# Designing an antibody Fv against a bacterial NUDIX domain-containing protein

Our target is a bacterial NUDIX domain-containing protein: MDCTFKTDEGKFNFRVGALIKDYENGGRGRILMVRNPAERPNVWYSVGGRVQYGETLEEAVLRELKEETGFTCEVERLCALHENFFTANDGTPYHEISGYFLVKMTDELRAIQTGHLTTGGPNGEYLEWIDLNDLEGKTIFPNFFTTVDFSKETGILHFIKHGNDTELRAK

Our starting Fv, numbered sequentially along each chain, is: VH: EVQLQESGPGLVKPSETLSLTCTVSGDLFGNVYWNWIRQPPGRALEWMGYILALDITKYSLSLRSRITISRDTSKNQYSLRLSSVTAADTAMYYCALLLVGRRYKYYWGQGTTVTVSS VL: DIVLTQSPSSLSASVGDRVTITCRASESNKRLFIIDLHWFQQKPGKAPKLLIYLVKNLASGVPSRFSGSGSGTDFTLTISSLQPEDFATYYCQQKHNSLFTFGQGTKLEIK

Here is the predicted structure of the unmutated complex.
């Protein structure tokens, strides 16, 4: 059962996401992202999903990694906490809390080719490598996957997003 | 339906190179390990190695110095080369695909026997 | 590189018996929550067949009398009521550090 609930004022979600970054692509590297072209053709989002009742965040992200990439993965650490306040396309306000994990890179993950379906159907989600030197015309969510080099961080960064305004808090 | 067929010489002389090809038919979707697995007569299965997309390979530690696995995607084939063979390399050789995802599927060839003898 | 040790190496059993086969890994990463530990059945002259994947999940078409369990270094395959077609050799296999390894096998014979 997903850790989600409705209120009279909107919906709450608790999610995890995976930062899968390959520095061997040269330059700023590349990240493995997900896109649903039928629903949001210009938005790439992290591998991840809702936390299920009884899971730790690490368990949830490892389950999502397995489901979406097919490979058994390991994480290095929880690298970001993201609070996201947004309005969905149907007008519903959302309060979303997400934990993001830095994933240990493997040769298996590097072998994933852009355009592979995840375990969804034909109109489902696709795995795509995004070259961080070529972001023109692409919306990357969360945006800090493209702006922060987590290999140079040792703690958990805290981001708060209200609509289009994103704020990094030092604590 | 995915089907696999091993082919190659059944007899190889000591010190020479064992060479096998696996021909794959049918459509594969998802992430796949393209394995070679062998079984000496009356003995346990032995994983030899796999190849992934982009020709990324992993080999068992005991065979690493003598083994090469390669793919020819234009022919939907992958191959095994094992150099400097001895009688200990006499075995049934299987190609096998592990498809990973929501469900795991293993596809096996029927196997081909290779005997190392003078 | 890990070693998988199966116990017993062979056993005799009768149709209807409950059978338990164990697989022990020489190393464990206790931080792993998803373990690439699989079970195979092999009949003489045939390629192996996947029974159980990721410790406990039944492969497609596998009867529910087969079950898997375990954690850490110790894993178990159970056949709840042995059938005539279950007399075969059983192997565990684990992926550890990107390398696969098979156990030495357990031969199950009719008594």
């Amino acid at each position: 059962m997903d850790c989600t609930f409705k209120t009279d004022e909107g919906k709450f979600n608790f999610r995890v996401g995976a930062l899968i970054k390959d520095y061997e692509n040269g330059g700023r590297g590349r990240i493995l992202m997900v896109r649903n072209p039928a629903e949001r053709p210009n938005v790439w989002y992290s591998v991840g999903g809702r936390v299920q009742y009884g899971e730790t965040l690490e368990e949830a992200v490892l389950r999502e990694l397995k489901e979406e990439t097919g490979f058994t993965c390991e994480v290095e650490r929880l690298c970001a906490l993201h609070e996201n306040f947004f309005t969905a396309n149907d007008g519903t306000p959302y309060h979303e809390i997400s934990g993001y994990f830095l994933v240990k890179m493997t040769d298996e993950l590097r072998a994933i080719q852009t355009g592979h379906l995840t375990t969804g159907g034909p109109n489902g989600e696709y795995l795509e490598w995004i070259d961080l030197n070529d972001l023109e015309g692409k919306t990357i969510f969360p945006n800090f996957f493209t702006t922060v080099d987590f290999s140079k961080e040792t703690g958990i960064l805290h981001f708060i997003k209200h609509g289009n305004d994103t704020e990094l808090r030092a604590k | 339906e995915v089907q696999l067929q091993e082919s190659g010489p059944g007899l190889v002389k000591p010190s020479e190179t064992l060479s096998l090809t696996c021909t794959v038919s049918g459509d594969l979707f998802g992430n796949v390990y393209w394995n070679w697995i062998r079984q000496p007569p009356g003995r346990a299965l032995e994983w030899m190695g796999y190849i992934l997309a982009l020709d990324i390979t992993k080999y068992s530690l005991s065979l690493r110095s003598r083994i090469t696995i390669s793919r020819d995607t234009s022919k939907n084939q992958y191959s095994l080369r094992l150099s400097s063979v001895t009688a200990a390399d006499t075995a049934m050789y299987y190609c096998a695909l592990l498809l990973v995802g929501r469900r795991y599927k293993y596809y096996w060839g029927q196997g081909t026997t290779v005997t190392v003898s003078s | 590189d890990i070693v998988l040790t199966q116990s017993p190496s062979s056993l005799s059993a009768s149709v209807g018996d409950r059978v338990t086969i164990t697989c022990r890994a020489s190393e464990s990463n206790k931080r792993l929550f998803i373990i690439d530990l699989h079970w195979f059945q092999q009949k003489p002259g045939k390629a192996p067949k996947l029974l159980i994947y990721l410790v406990k999940n039944l492969a497609s078409g596998v009867p529910s009398r087969f079950s898997g369990s375990g954690s850490g270094t110790d894993f178990t395959l159970t056949i709840s009521s042995l059938q005539p077609e279950d007399f075969a050799t059983y192997y565990c296999q684990q992926k550890h550090n990107s390398l696969f390894t098979f156990g030495q096998g357990t031969k199950l014979e009719i008594k």

Every structure and outcome here comes from a prediction, with no binding measured.

## 1. VL Ile34Leu

We begin with VL Ile34Leu, where isoleucine rests against target Lys66 and Thr72. One would expect this variant to bind more tightly than the parent sequence, so we carry it forward.

Leucine keeps the Lys66 contact, and the backbones of VH Gly101 and Arg102 now hydrogen-bond to that lysine, although two hydrogen bonds elsewhere disappear. Moving the side-chain branch outward may let the neighboring loops settle better.

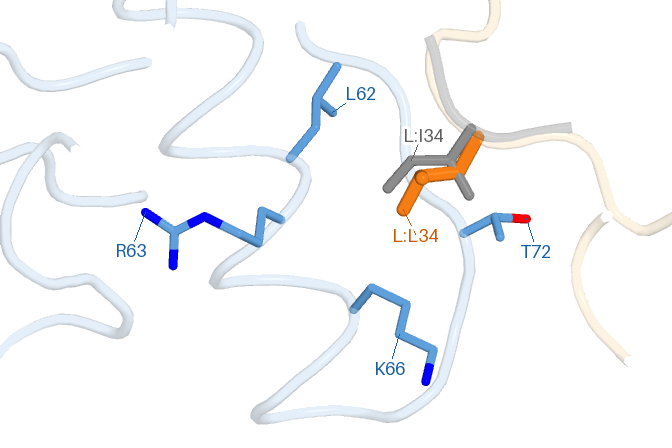
VL Ile34Leu beside target Leu62, Arg63, Lys66 and Thr72, with the old side chain gray, the new one orange and target residues blue. The close-ups each come from a single predicted structure, whose polar contacts are dashed; the text goes by what most predictions agree on, which may be fewer bonds.

## 2. VH Tyr33Gln/VL Arg31Leu

VH Tyr33 touches target Phe71 and hydrogen-bonds to Glu108, while VL Arg31 forms a salt bridge with target Glu74. The predicted verdict on Tyr33Gln/Arg31Leu is a large setback.

No reliable binding pose emerges. Glutamine gives up an aromatic ring and leucine a charge, and we cannot separate the two losses.

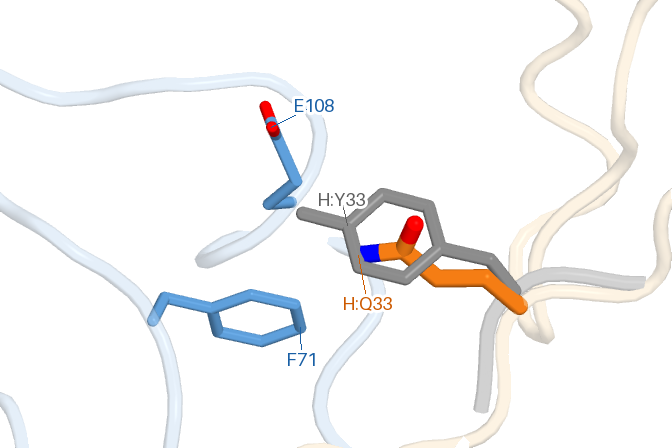
VH Tyr33Gln, overlaid on the parent pose, near target Phe71 and Glu108.

## 3. VH Lys58Tyr/Val100Glu

VH Lys58 pairs with target Asp107, and VH Val100 lies against target Gly70 and Phe71. With Lys58Tyr/Val100Glu, predicted binding falls far below that of the parent sequence.

The Fv cannot be placed with confidence. Removing a salt bridge could be responsible, as could putting a carboxylate against a nonpolar patch.

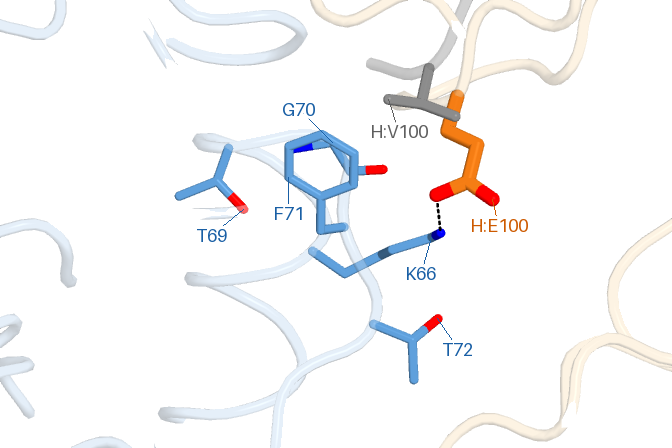
VH Val100Glu near target Lys66, Gly70 and Phe71.

## 4. VH Tyr104Pro/VL Asn29Ile

VH Tyr104 leans on target Lys66 and hydrogen-bonds to the Gly70 backbone; VL Asn29 has no lasting contact. Carrying Tyr104Pro/Asn29Ile, the modelled complex appears much less stable than the parent's.

Neither new residue engages the target, and both VH backbone bonds to Lys66 vanish. Proline may distort CDR-H3, though the VL substitution could contribute.

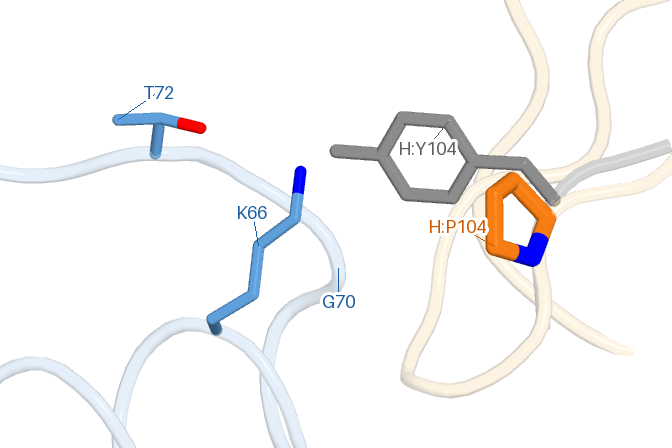
VH Tyr104Pro near target Lys66, Gly70 and Thr72.

## 5. VH Val100His

Now we change VH Val100 alone, at its contact with target Gly70 and Phe71. What Val100His produces is far weaker predicted binding.

There is no dependable pose to inspect. A bigger, more polar ring probably fits poorly so close to the target backbone.

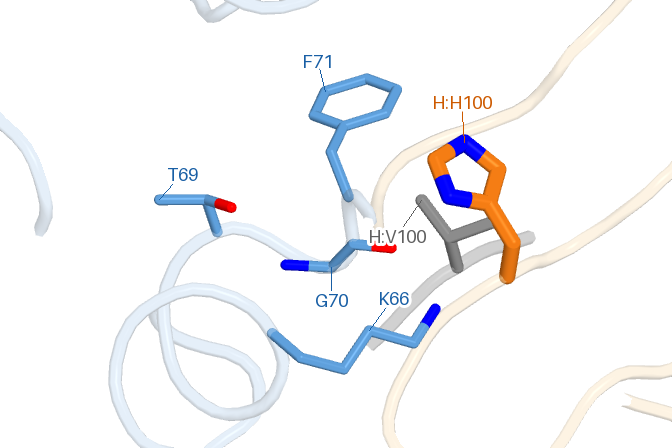
VH Val100His near target Thr69, Gly70 and Phe71.

## 6. VH Tyr50Ser/VL Ser98Thr

VH Tyr50 and VL Ser98 each just graze target Glu108. We would expect Tyr50Ser/Ser98Thr to bind much more weakly than the parent sequence.

Threonine now sits against Glu108, serine makes no lasting contact, and VH Arg102 loses its backbone bond to target Lys66. These shifts hardly explain so large a drop; perhaps the tyrosine supports the binder's own loops.

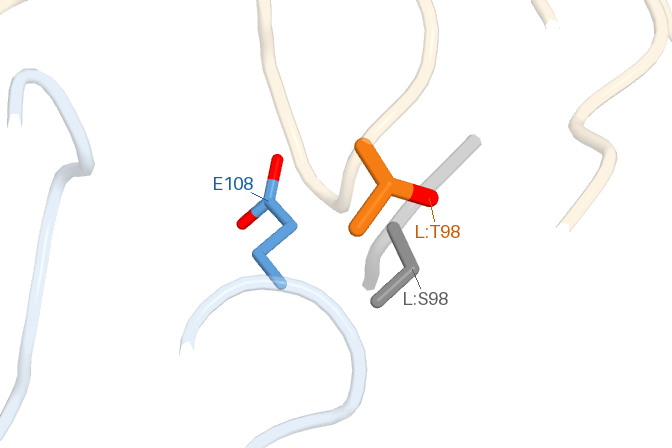
VL Ser98Thr beside target Glu108.

## 7. VH Ile56Gln

VH Ile56 covers target Asp107 and Ala111. In summary, Ile56Gln is a predicted setback.

Glutamine keeps Asp107 but leaves Ala111, which VH Leu54 now touches. A polar amide is probably a poorer partner for alanine's methyl group.

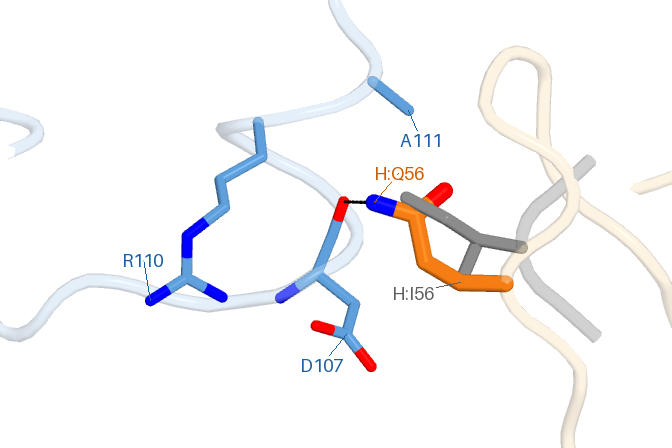
VH Ile56Gln near target Asp107, Arg110 and Ala111.

## 8. VH Val100Thr

We return to VH Val100, against target Gly70 and Phe71. Val100Thr takes predicted binding down relative to the parent sequence.

Threonine hydrogen-bonds to the Gly70 backbone but loses valine's packing. It has nearly valine's shape and does less harm than histidine, which suggests that both small size and nonpolar character matter.

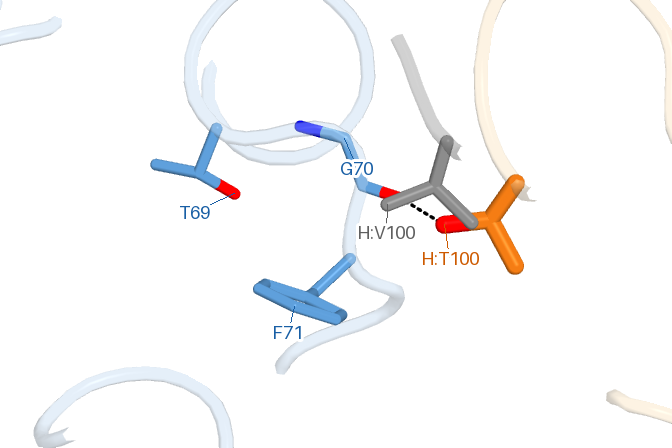
VH Val100Thr near target Thr69, Gly70 and Phe71.

## 9. VH Asn31Ile

VH Asn31 hydrogen-bonds to the backbone of target Thr69 and touches Phe71 and His116. With Asn31Ile, the computed complex looks far less stable than the parent's.

No convincing pose remains. Isoleucine's side chain cannot donate that hydrogen bond, a likely reason.

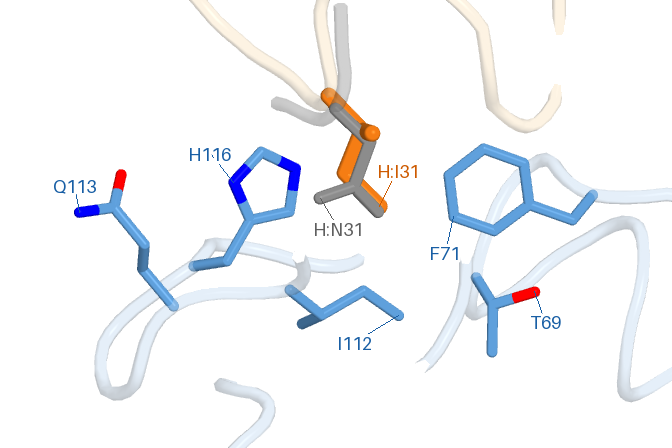
VH Asn31Ile near target Thr69, Phe71 and His116.

## 10. VH Ile56Met/Arg102Trp

VH Ile56 contacts target Asp107 and Ala111; VH Arg102 has a backbone bond to target Lys66 and a salt bridge with Glu67. Ile56Met/Arg102Trp leaves predicted binding essentially unaltered, and we keep the parent sequence.

Methionine lies along target Asp107 and Arg110, while tryptophan only brushes Thr119. New hydrogen bonds from VL Asn29 to target Glu74 and VL Ser98 to Glu108 may offset the lost arginine contacts.

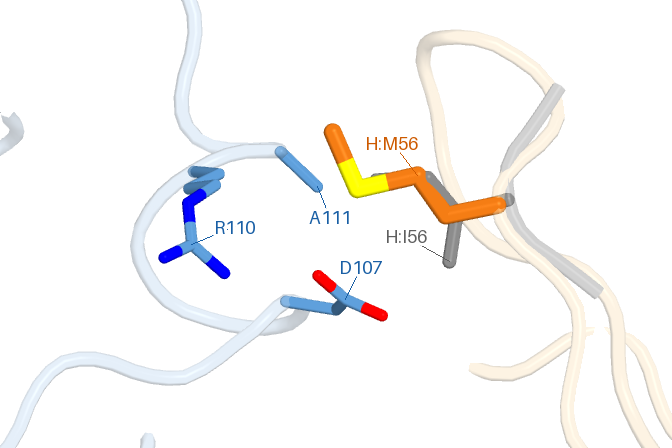
VH Ile56Met near target Asp107, Arg110 and Ala111.

## 11. VH Ala53Pro/VL Arg31Tyr

VH Ala53 meets target Ala111 and Gln113, and VL Arg31 pairs with target Glu74. One would expect Ala53Pro/Arg31Tyr to bind more tightly, and it becomes the parent sequence.

Proline keeps alanine's contacts, perhaps stiffening the loop, while tyrosine trades the salt bridge for packing against target Leu62. The VH backbone bonds to target Lys66 go, but VH Arg102 gains a backbone bond to Glu67 and a salt bridge with Glu68. Either substitution could account for the gain.

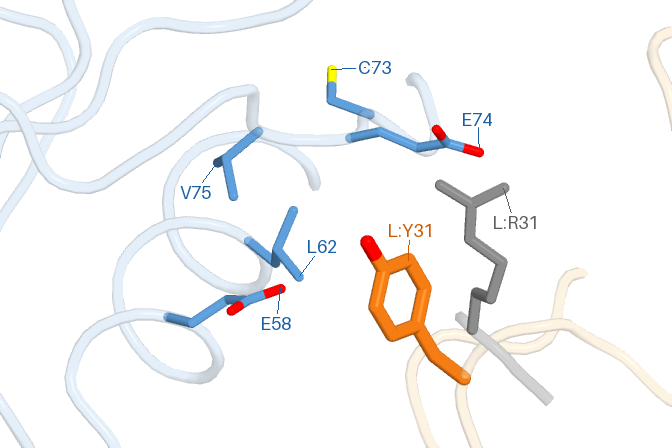
VL Arg31Tyr near target Leu62 and Glu74, with the old binder overlaid on the new pose.

## 12. VH Phe29Asn/VL Leu32Met

VH Phe29 now rests on target Leu117, while VL Leu32 has no persistent contact. Our summary for Phe29Asn/Leu32Met is a predicted improvement, and both substitutions stay.

Asparagine hydrogen-bonds to the backbone of target Gly115 and Leu117 and nestles against His116. An amide suits a strand with free backbone groups. Methionine makes no lasting contact, but VL Leu34 gains a backbone bond to target Thr72, so an indirect contribution is possible.

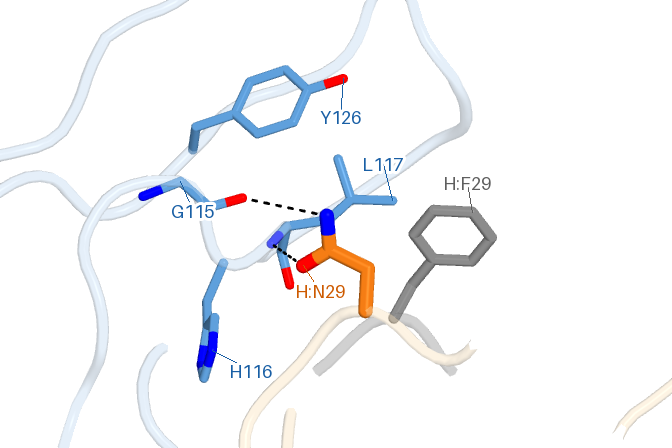
VH Phe29Asn beside target Gly115, His116 and Leu117.

## 13. VH Tyr33Thr/Pro53Ala

VH Tyr33 bridges target Phe71 and Glu108, and VH Pro53 touches Ala111 and Gln113. With Tyr33Thr/Pro53Ala, predicted binding is down against the parent sequence.

Alanine retains proline's contacts, but threonine reaches neither of tyrosine's partners, and VH Tyr50 now hydrogen-bonds to Glu108. The missing ring is the likelier cause, though neither substitution is tested alone.

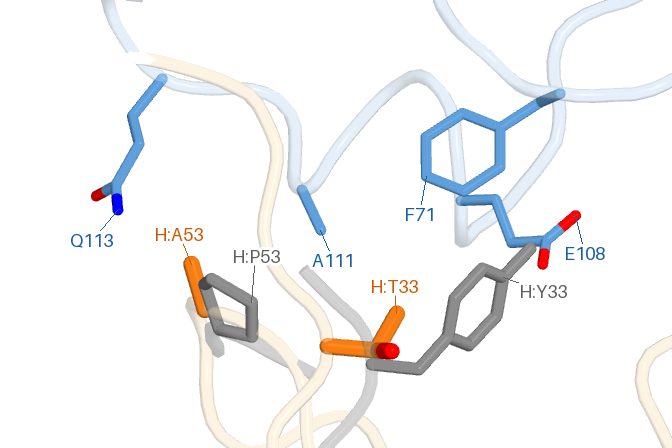
VH Pro53Ala and Tyr33Thr near target Phe71, Glu108, Ala111 and Gln113.

## 14. VH Asn31Asp/VL Leu34Ile

VH Asn31 hydrogen-bonds to target Thr69 and His116. VL Leu34 touches target Leu62, Lys66 and Thr72, with a backbone bond to the last. Carrying Asn31Asp/Leu34Ile, the modelled complex appears much less stable than the parent's.

Aspartate keeps His116 but loses the Thr69 bond, plausibly because it lacks a side-chain donor. Isoleucine only skims its neighbors, and VH Asn29 loses both strand hydrogen bonds. Given steps 1 and 9, both substitutions may hurt.

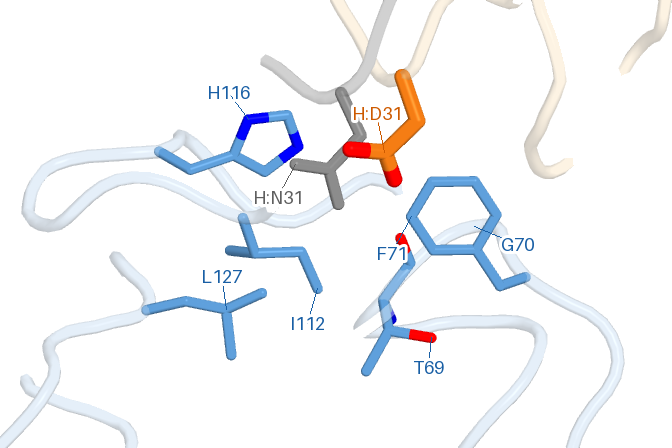
VH Asn31Asp near target Thr69, Phe71 and His116.

## 15. VH Asn29Ser/VL Phe33Gly

VH Asn29 bonds to the backbone of target Gly115 and Leu117, and VL Phe33 covers target Glu59, Leu62 and Arg63. What Asn29Ser/Phe33Gly produces is weaker predicted binding.

Both smaller residues make only glancing contact, and VL Leu34 lets go of target Thr72. Serine seems too short to span the strand, and glycine has no side chain to cover the helix.

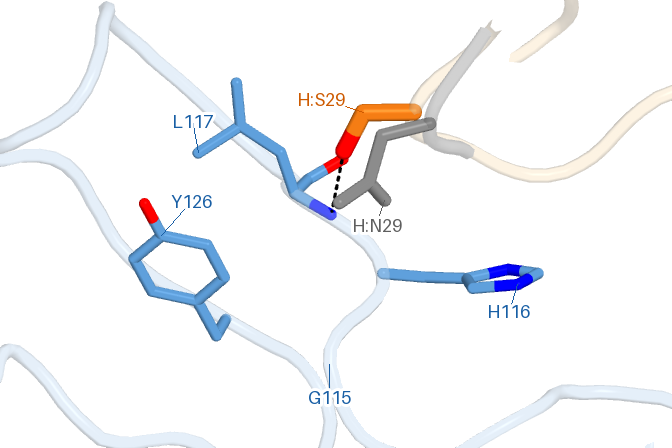
VH Asn29Ser near target Gly115, His116 and Leu117.

## 16. VH Asn31Lys/Tyr33Lys

VH Asn31 and Tyr33 both touch target Phe71, and hydrogen-bond to Thr69 and Glu108 respectively. We would expect Asn31Lys/Tyr33Lys to bind far more weakly than the parent sequence.

No trustworthy pose is found. Even with Glu108 nearby, two flexible, charged side chains probably cannot replace a fitted amide and ring.

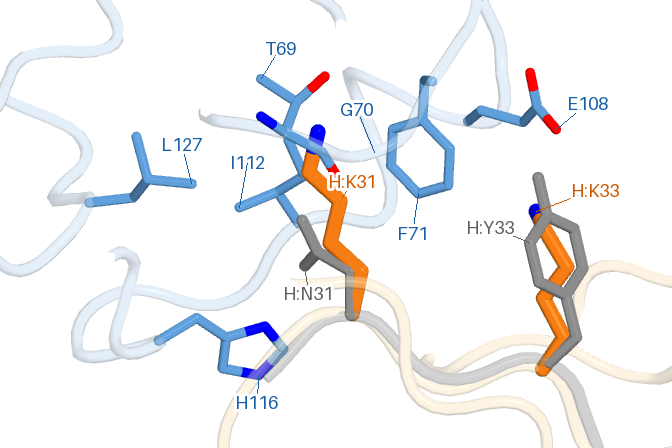
VH Asn31Lys/Tyr33Lys, overlaid on the parent pose, near target Thr69, Phe71 and Glu108.

## 17. VH Leu52Ser

VH Leu52 sits against target Glu108 and Ala111. In summary, Leu52Ser is a large predicted setback.

The pose becomes uncertain. Small, polar serine presumably leaves a gap where leucine covers the helix.

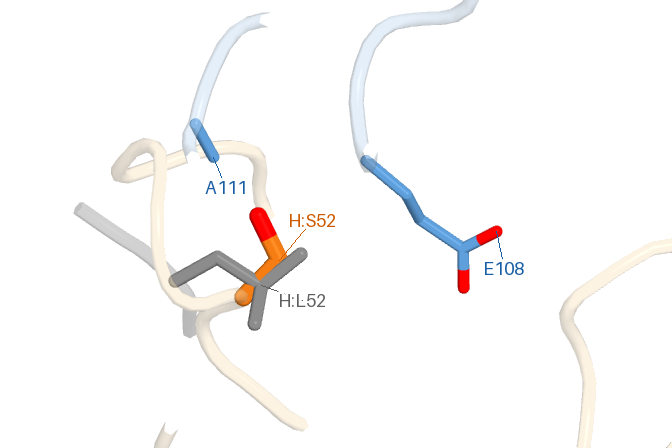
VH Leu52Ser, overlaid on the parent pose, near target Glu108 and Ala111.

## What this target wants

The best design comes from step 12 and carries VH Phe29Asn/Ala53Pro and VL Arg31Tyr/Leu32Met/Ile34Leu. Its interface is confidently modelled, and its predicted binding is far better than at the start.

Here is its sequence: VH: EVQLQESGPGLVKPSETLSLTCTVSGDLNGNVYWNWIRQPPGRALEWMGYILPLDITKYSLSLRSRITISRDTSKNQYSLRLSSVTAADTAMYYCALLLVGRRYKYYWGQGTTVTVSS VL: DIVLTQSPSSLSASVGDRVTITCRASESNKYMFLIDLHWFQQKPGKAPKLLIYLVKNLASGVPSRFSGSGSGTDFTLTISSLQPEDFATYYCQQKHNSLFTFGQGTKLEIK

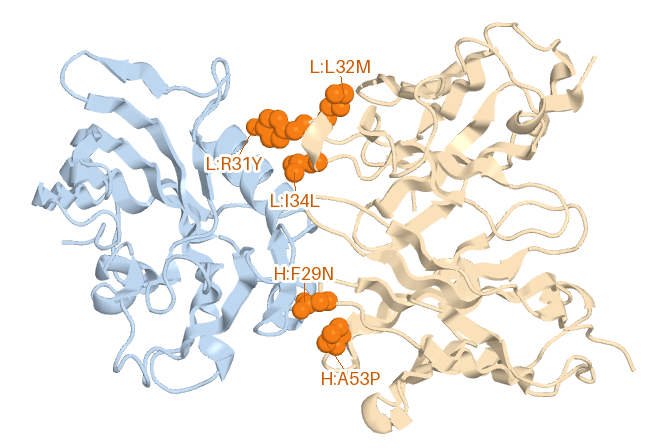
The final complex, with the target pale blue, the binder pale orange and side chains that differ from the start as orange spheres.

The predictions favor amides facing the target backbone: VH Asn31 at Thr69, and VH Asn29 at Gly115 and Leu117. They favor VH Tyr33 between target Phe71 and Glu108, a small nonpolar VH Val100 at Gly70, and hydrophobic VH Leu52 and Ile56 around Ala111.

Along the target helix bearing Leu62 and Lys66, they favor leucine over isoleucine at VL 34 and, on evidence from paired substitutions, aromatic rings at VL 31 and 33. Salt bridges join VH Arg102 to target Glu67 and Glu68, VL Asp36 to Lys66, and VL Lys95 to Glu108, though the arginine seems replaceable and the other two are untested.

The predictions argue against polar replacements at VH 52, 56 and 100, and against giving up the amide at VH 31. Variants lacking tyrosine at VH 33, 50 or 104 also fare worse, though always with a second substitution present.